# Shaping a nanobody against ribose 5-phosphate isomerase A

The target is an archaeal ribose 5-phosphate isomerase A, an enzyme that interconverts ribose 5-phosphate and ribulose 5-phosphate. The site covers the end of its first helix, the loop that follows, and neighboring strands and loops. The binder is a nanobody of 124 residues.

Target sequence: MDQDLMKRIVSKEALNYIEENIVLGMGSGTTVEIFIEEMWKKGFKKLEIVPSSKKTEELLIKKGFRITELDDKCDIYIDGADAVNRDLQMIKGGGGALTREKILAYNSKKRIIIVDETKMRKNFQGLFLPIEILIFSYRATIKRIEDIGLKGKIRGGEKTFITDNGNYIFDLFIDERYPIEDMVMKIKMIPGVIETGFFKDLADLILVGKSDGNVEKISKIS

Starting nanobody: QVQLQESGGGLVQTGGSLRLSCKASGRTFSIFRMAWSRQAPGKQREFVASILFEIDYTYYSGSVKGRFTVSRDNAKETVYLQMNDLKPEDSAVYYCAAAEKGTVVASLDDYDYWGRGTQVTVSS

Computed backbone of the complex, before any changes:
Amino acid sequence: MDQDLMKRIVSKEALNYIEENIVLGMGSGTTVEIFIEEMWKKGFKKLEIVPSSKKTEELLIKKGFRITELDDKCDIYIDGADAVNRDLQMIKGGGGALTREKILAYNSKKRIIIVDETKMRKNFQGLFLPIEILIFSYRATIKRIEDIGLKGKIRGGEKTFITDNGNYIFDLFIDERYPIEDMVMKIKMIPGVIETGFFKDLADLILVGKSDGNVEKISKIS
Amino acid sequence: QVQLQESGGGLVQTGGSLRLSCKASGRTFSIFRMAWSRQAPGKQREFVASILFEIDYTYYSGSVKGRFTVSRDNAKETVYLQMNDLKPEDSAVYYCAAAEKGTVVASLDDYDYWGRGTQVTVSS
Repeated sequence: MDQDLMKRIVSKEALNYIEENIVLGMGSGTTVEIFIEEMWKKGFKKLEIVPSSKKTEELLIKKGFRITELDDKCDIYIDGADAVNRDLQMIKGGGGALTREKILAYNSKKRIIIVDETKMRKNFQGLFLPIEILIFSYRATIKRIEDIGLKGKIRGGEKTFITDNGNYIFDLFIDERYPIEDMVMKIKMIPGVIETGFFKDLADLILVGKSDGNVEKISKIS
Repeated sequence: QVQLQESGGGLVQTGGSLRLSCKASGRTFSIFRMAWSRQAPGKQREFVASILFEIDYTYYSGSVKGRFTVSRDNAKETVYLQMNDLKPEDSAVYYCAAAEKGTVVASLDDYDYWGRGTQVTVSS
């Protein structure tokens, strides 16, 4: 079973967790885009949706969904991830929406993460941790991050990537010999760092689309 | 297959409290979500509250938020609606509804099972 089919299977399962007339926080990425299509197919009409990115907002508007700003909390947050583990920790920000995604996840009553099985990791060794940084004097900010002892690079190829917030992303190599929580705490203390792509205690349920057609459920209660 | 029985309705004065119960019987193991709705004379049925069993999530309409609480017992066969600070506009027939796993609820019409209702009357 290919990855796109696994994304659709998990997206269909996630429909069981939403209801009309809620404030729904909506993440970004290809799995979320499939979830939006499945919501549209089912005929949801009374959702108030808070998007995590301009791209997600544009797709929702094209599908006829109502967009709102977040005044307090979302009832449900639906998002994907770049990697997840069984401790409900995640790496996010491959699409560059990590800061808005974290704001919505933090301000949601229940957070439901939808991934295919290729995103399951025992640890995050060898992945990159996205870090959103202000453009002002960004090279100094990068040097302070690198003083921790880890290597990274500014995101982009021919053009430097700019987030919806007008910032750069520094992709920092993850080396699990350094405890990731301690590393993130040090990084977040640096002036010019806005947020990191490490999400802890920001998922209540992870739904995993499997190649066998089933959906595995991971929560802290198990 | 699943039958729902509401109870606990009655007459109460403004500012008072009532507790409604909804007991599910039959093949209840597949029930994923239960909800309360209400219908006043001459008005459309409206959503009041719901509970999603797997994630223990509760949702309330704006008109009852902060005054009403939905809950279930440990057996998961009974759902309650605790109604506090009742107002005359809360007077209605209250209905319990349930949906099976696999039923996606986009409107009240999507619920698989409905109870017969219980009358709540709030006097001046």

All structures and binding outcomes here come from computation, not measurement. Residues are numbered sequentially along each chain, without an antibody numbering scheme.

At the start, the nanobody's CDR1 lies against target Asn16 through Glu19. CDR2 covers target Tyr17 and reaches toward Asp75, Lys110 and Lys217, while CDR3 rests on target Leu15, Lys42 and Phe44.

## CDR3 and CDR1 beside the first helix

The first variant, Thr103→Arg in CDR3, is a poorer predicted binder than the starting design. The threonine only grazes target Asn16, and with arginine the model cannot place the nanobody reliably. A long, charged side chain may be hard to accommodate here, and threonine stays.

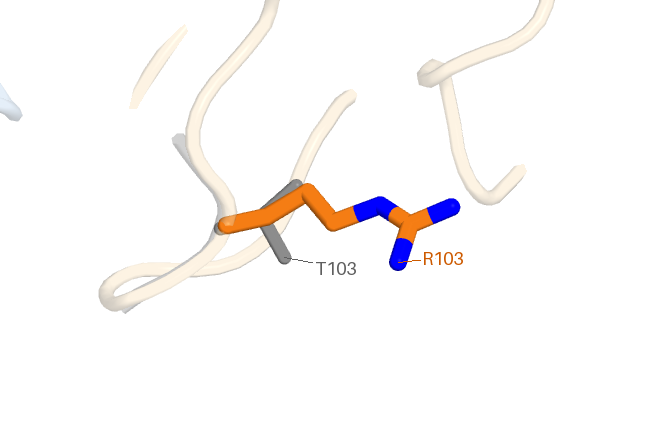
Thr103→Arg, with the old side chain gray and the new one orange; target residues, blue in the close-ups, are too distant to appear here. Dashes in these pictures mark polar contacts in a single prediction; the text counts only contacts that most of the models share.

Phe32→Tyr in CDR1 is predicted to strengthen binding. Phenylalanine lies against target Asn16 and Tyr17, whereas tyrosine leaves Tyr17 and adds a hydrogen bond to Asn16. Elsewhere, binder Ile55 gains contact with target Leu205, and binder Phe47 parts from target Glu19. A ring with a polar hydroxyl plausibly suits the neighboring asparagine better than a purely nonpolar one. This variant becomes the running best.

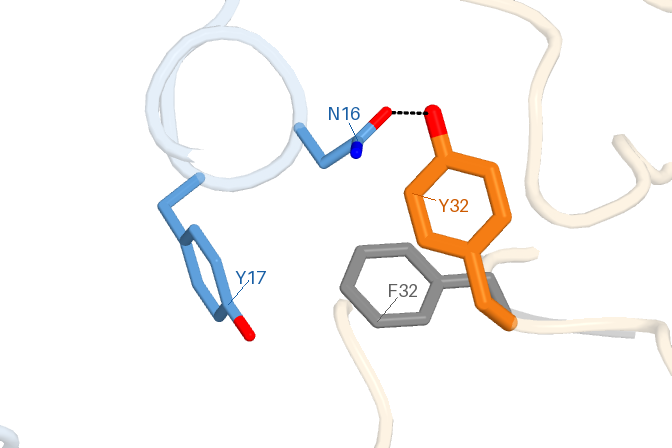
Phe32→Tyr beside target Asn16 and Tyr17.

With Ala99→Gly in CDR3, the nanobody is much less likely to bind, by the model. Alanine has no lasting contact with the target, yet the glycine variant yields no dependable bound structure. Glycine frees the backbone, so the lost methyl group may help hold the loop in shape. The edit is dropped.

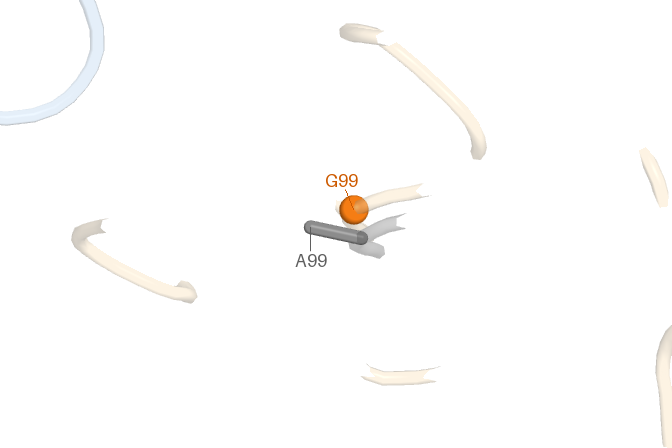
Ala99→Gly, with no target residue near enough to show.

## The CDR2 face and the CDR3 flank

Together, Ser50→Thr and Ile55→Leu in CDR2 leave predicted binding about the same. Threonine preserves serine's hydrogen bond to target Glu19 and also nestles against that residue. Leucine keeps isoleucine's contacts with target Tyr17 and Leu205 and reaches Ile112, but loses both the packing and the backbone hydrogen bond with Lys110. These gains and losses may cancel, and neither edit is kept.

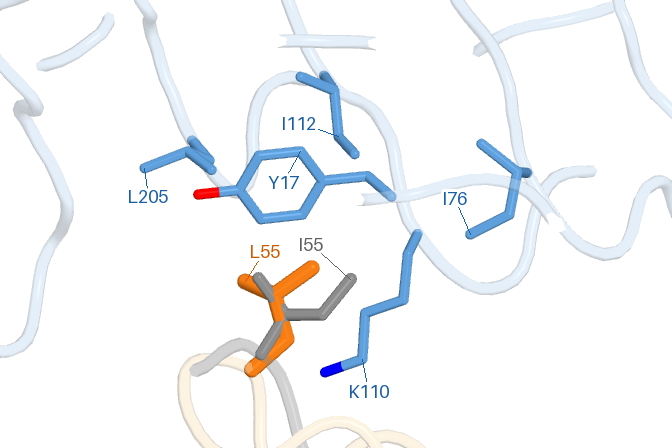
Ile55→Leu among target Tyr17, Ile76, Lys110, Ile112 and Leu205.

Ala106→Ile in CDR3 is expected to bind about as well as the running best. Both side chains touch target Lys42 and Phe44, and the larger isoleucine also reaches Glu20. However, target Lys42 loses a hydrogen bond to the backbone of binder Val104 and a salt bridge to binder Asp110, which may offset the added contact. The running best is unchanged.

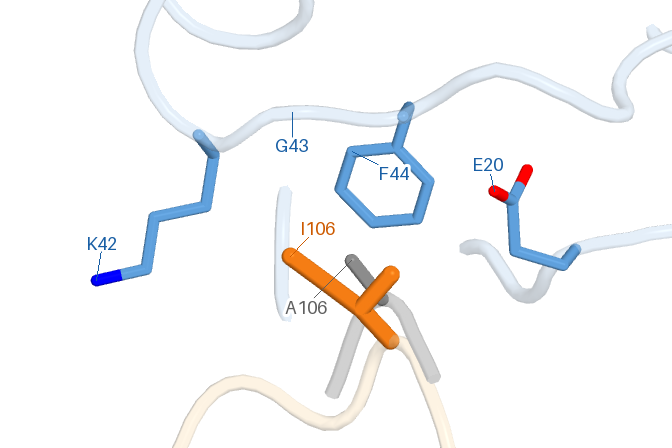
Ala106→Ile near target Glu20, Lys42, Gly43 and Phe44.

Tyr57→Leu in CDR2 is predicted to stabilize the complex greatly. Tyrosine hydrogen-bonds to target Asp75 and lies against it, Ile76, Lys109 and Lys110. Leucine gives up that bond and settles among target Tyr17, Ile76 and Lys110, whose ring and carbon chains offer a nonpolar surface.

Its neighbors adjust too. Binder Lys65 gains a salt bridge to target Asp75, and binder Phe47 returns to target Glu19. Binder Tyr59 moves its hydrogen bond from the backbone of target Asn21 to that of Tyr17, while binder Ile55 loses its packing against target Tyr17 and Lys110. The smaller side chain may let this whole face seat better. Leu57 joins Tyr32 in the running best.

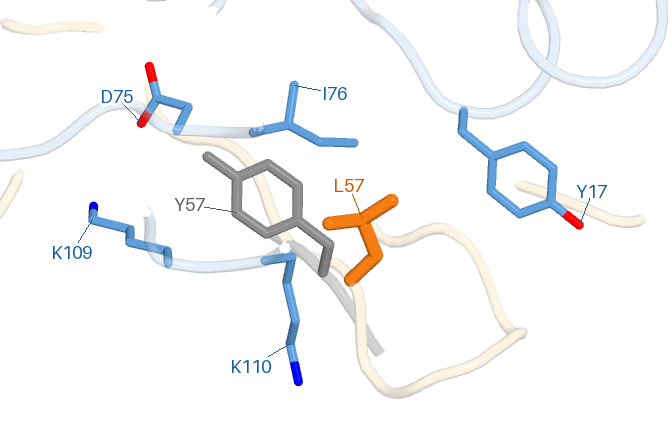
Tyr57→Leu among target Tyr17, Asp75, Ile76, Lys109 and Lys110.

Ala106→Ile, repeated on this new background, makes little difference to predicted binding. Isoleucine adds target Glu20 and Gly43 to alanine's contacts. Meanwhile, hydrogen bonds disappear between binder Arg33 and the backbone of target Ile18, and between binder Tyr111 and target Glu19. Extra packing again seems to come at the expense of polar contacts, and the variant is set aside.

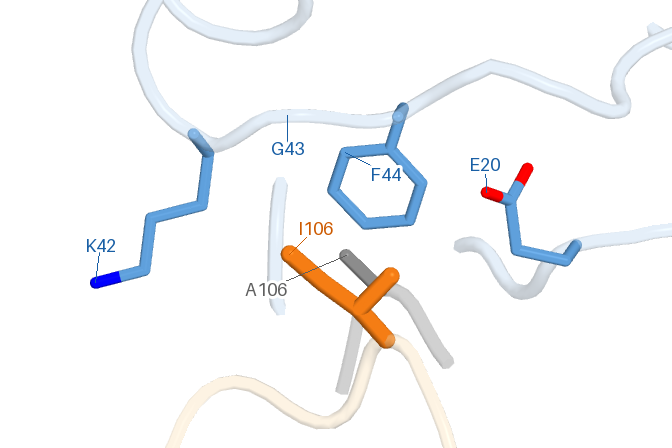
Ala106→Ile with target Glu20, Lys42, Gly43 and Phe44.

## Around the target's acidic loop

Val105→Met in CDR3 is expected to give a weaker binder. Valine lightly brushes target Ile18, Glu19 and Phe44. Methionine leans on Glu19 alone, and binder Tyr32 loses its hydrogen bond to target Asn16. The compact, branched valine may support the loop better than a flexible chain does, and it is retained.

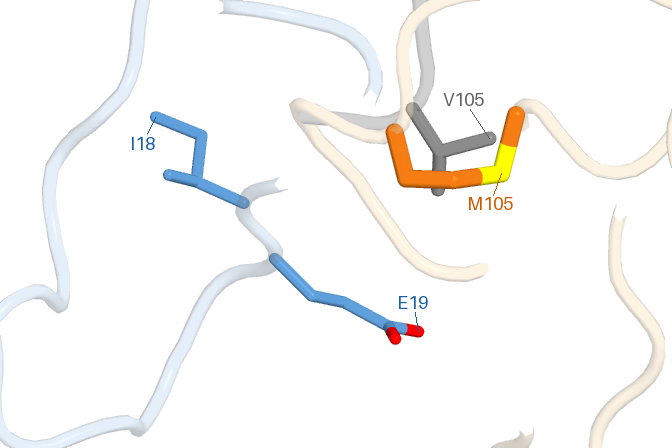
Val105→Met beside target Ile18 and Glu19.

Arg33→His in CDR1 is predicted to weaken binding sharply. Arginine hydrogen-bonds to the backbone of target Asn16 and Ile18 and forms a salt bridge with Glu19. With histidine, the model finds no convincing arrangement of the complex. Shorter and mostly uncharged at neutral pH, histidine probably cannot supply this network, so arginine remains.

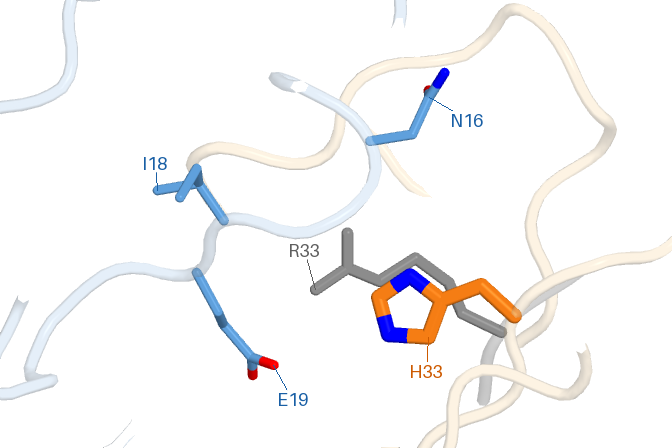
Arg33→His facing target Asn16, Ile18 and Glu19.

The CDR3 variant Thr103→Glu is a far poorer predicted binder and is discarded. Old and new side chains alike only skim target Asn16, so the contacts do not explain the result. Since arginine also fares badly here, length or the loss of threonine's branching may matter more than the sign of the charge.

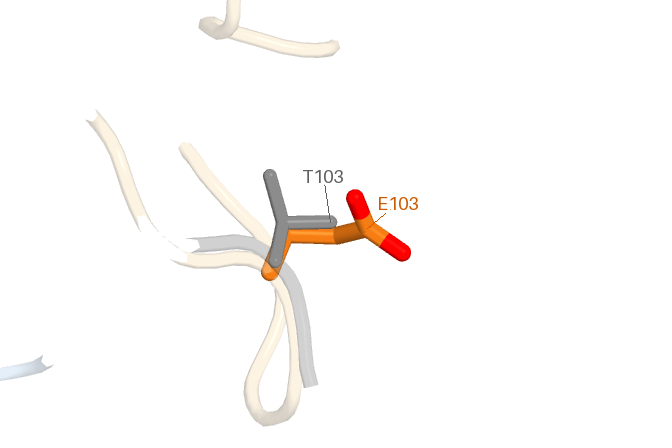
Thr103→Glu, with no target residue close enough to draw.

Ala106→Pro is predicted to destabilize the complex severely. Proline keeps alanine's contact with target Phe44 but loses Lys42, and the salt bridge between binder Lys65 and target Asp75 also goes. Because the bulkier isoleucine is tolerated, proline's constrained backbone and missing amide hydrogen are likelier causes than size. Proline is not adopted.

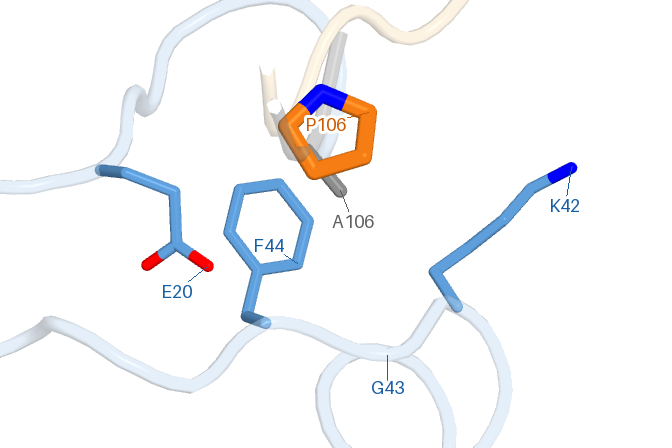
Ala106→Pro near target Glu20, Lys42, Gly43 and Phe44.

Next door, Ser107→Glu makes the nanobody far less likely to bind, by the model. Neither residue holds a persistent contact with the target. Repulsion from nearby target Glu20 is one possible cause, though no contact demonstrates it. Serine stays.

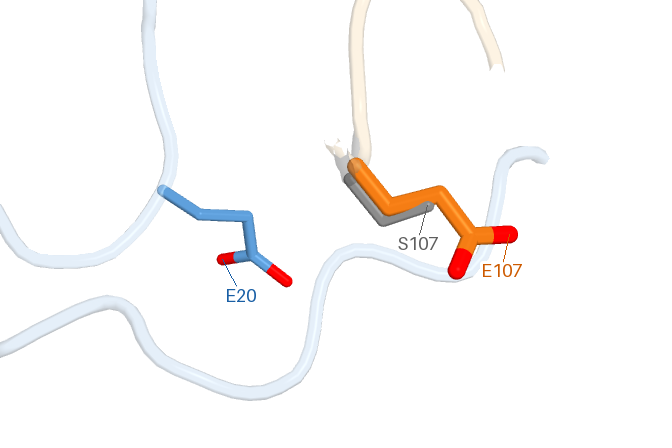
Ser107→Glu and target Glu20.

Pairing Tyr59→Val in CDR2 with Val104→Tyr in CDR3 gives a comparable predicted binder. Tyr59 hydrogen-bonds to the backbone of target Tyr17 and touches Ile18, Glu19, Ile22, Asp75 and Ile76, whereas valine keeps only Ile22 and Asp75. At binder position 104, tyrosine retains target Leu15 and Lys42, trades Phe44 for Asn16, and hydrogen-bonds to the backbone of Lys12.

Among other shifts, binder Ile55 regains target Tyr17 and Lys110 but leaves Leu205, and binder Tyr32 loses its hydrogen bond. The effects of the two edits cannot be separated, and the pair is not carried forward.

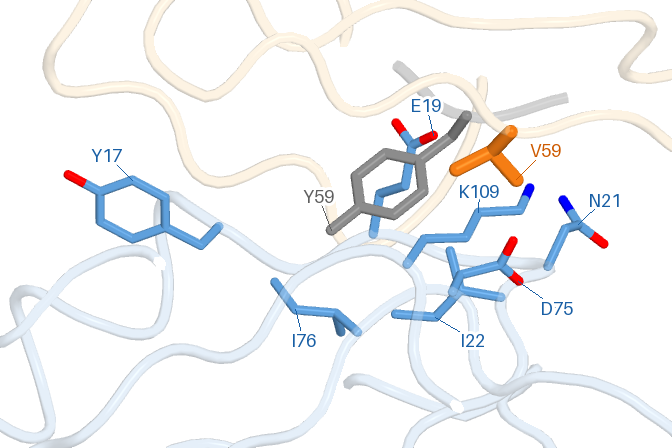
Tyr59→Val with target Tyr17, Glu19, Asn21, Ile22, Asp75, Ile76 and Lys109.

With Tyr111→Phe in CDR3, the nanobody is expected to be a much weaker binder. Removing the hydroxyl eliminates a hydrogen bond to target Glu19 and leaves the ring without a stable target contact. Binder Glu54 also loses its packing against target Tyr17. The result suggests that the Glu19 carboxylate benefits from a hydrogen-bond donor here, and tyrosine is kept.

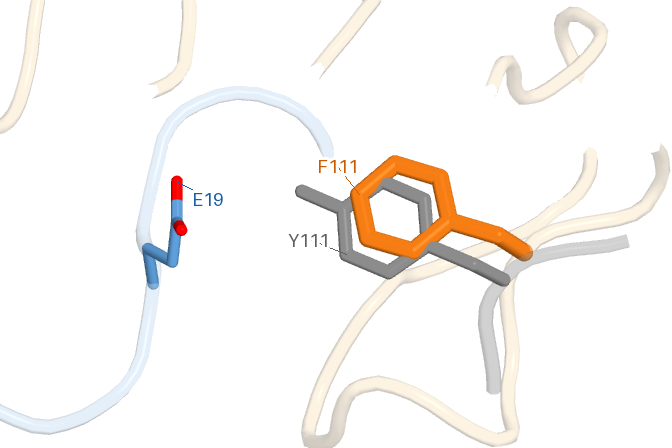
Tyr111→Phe beside target Glu19.

Combining Tyr59→Val with Ala106→Ile is predicted to strengthen binding. Val59 exchanges tyrosine's hydrogen bond and broad footprint for contact with target Asn21 and Ile22. Ile106 extends alanine's contacts to target Glu20 and Gly43, and its backbone now hydrogen-bonds to that of Glu20. Binder Phe47 moves from target Glu19 to Asn21, and binder Ile55 regains target Tyr17 and Lys110. Binder Tyr32 loses its hydrogen bond, and binder Leu57 leaves target Tyr17.

Ile106 alone changes little on this same background, so Val59 matters in its company, although Val59 is never tested alone. Perhaps trimming one side chain lets the target's loop settle against the other. Both edits are kept.

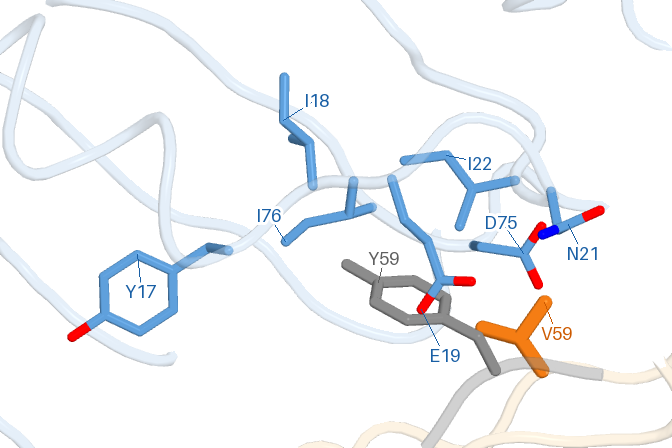
Tyr59→Val among target Tyr17, Ile18, Glu19, Asn21, Ile22, Asp75 and Ile76.

## The interface as a whole

The best design carries Phe32→Tyr, Tyr57→Leu, Tyr59→Val and Ala106→Ile. It is a far better predicted binder than the starting nanobody, and its interface is modelled with confidence.

Final nanobody: QVQLQESGGGLVQTGGSLRLSCKASGRTFSIYRMAWSRQAPGKQREFVASILFEIDLTVYSGSVKGRFTVSRDNAKETVYLQMNDLKPEDSAVYYCAAAEKGTVVISLDDYDYWGRGTQVTVSS

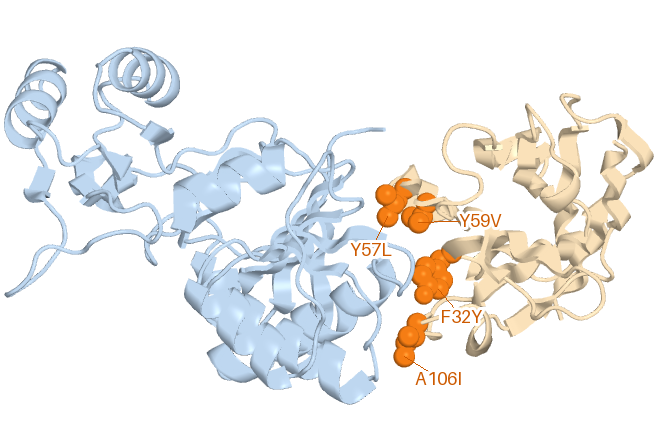
The final complex, with the target pale blue, the nanobody pale orange, and the side chains that differ from the start as orange spheres.

The predictions favor a binder that meets target Glu19 with positive charge and hydrogen-bond donors. Binder Arg33 supplies the charge and also grips the nearby target backbone, while Ser50 offers a hydroxyl. Tyrosine is strongly preferred to phenylalanine at binder position 111, although its bond to Glu19 is not evident in the final complex. Tyrosine is also favored at binder position 32, against target Asn16.

Around this polar center, the model favors nonpolar, aliphatic side chains. Binder Leu52, Ile55 and Leu57 cover the patch around target Tyr17, Ile76 and Lys110, with binder Glu54 pairing with target Lys217 at its edge. Binder Val104 and Ile106 cover target Lys42 and Phe44, and Ile106 brings a predicted gain only alongside the small Val59.

In CDR3, the predictions argue against glycine at 99, long charged residues at 103, methionine at 105, proline at 106 and glutamate at 107. Most of these positions have little direct contact with the target, so preserving the loop's shape may matter as much as adding contacts.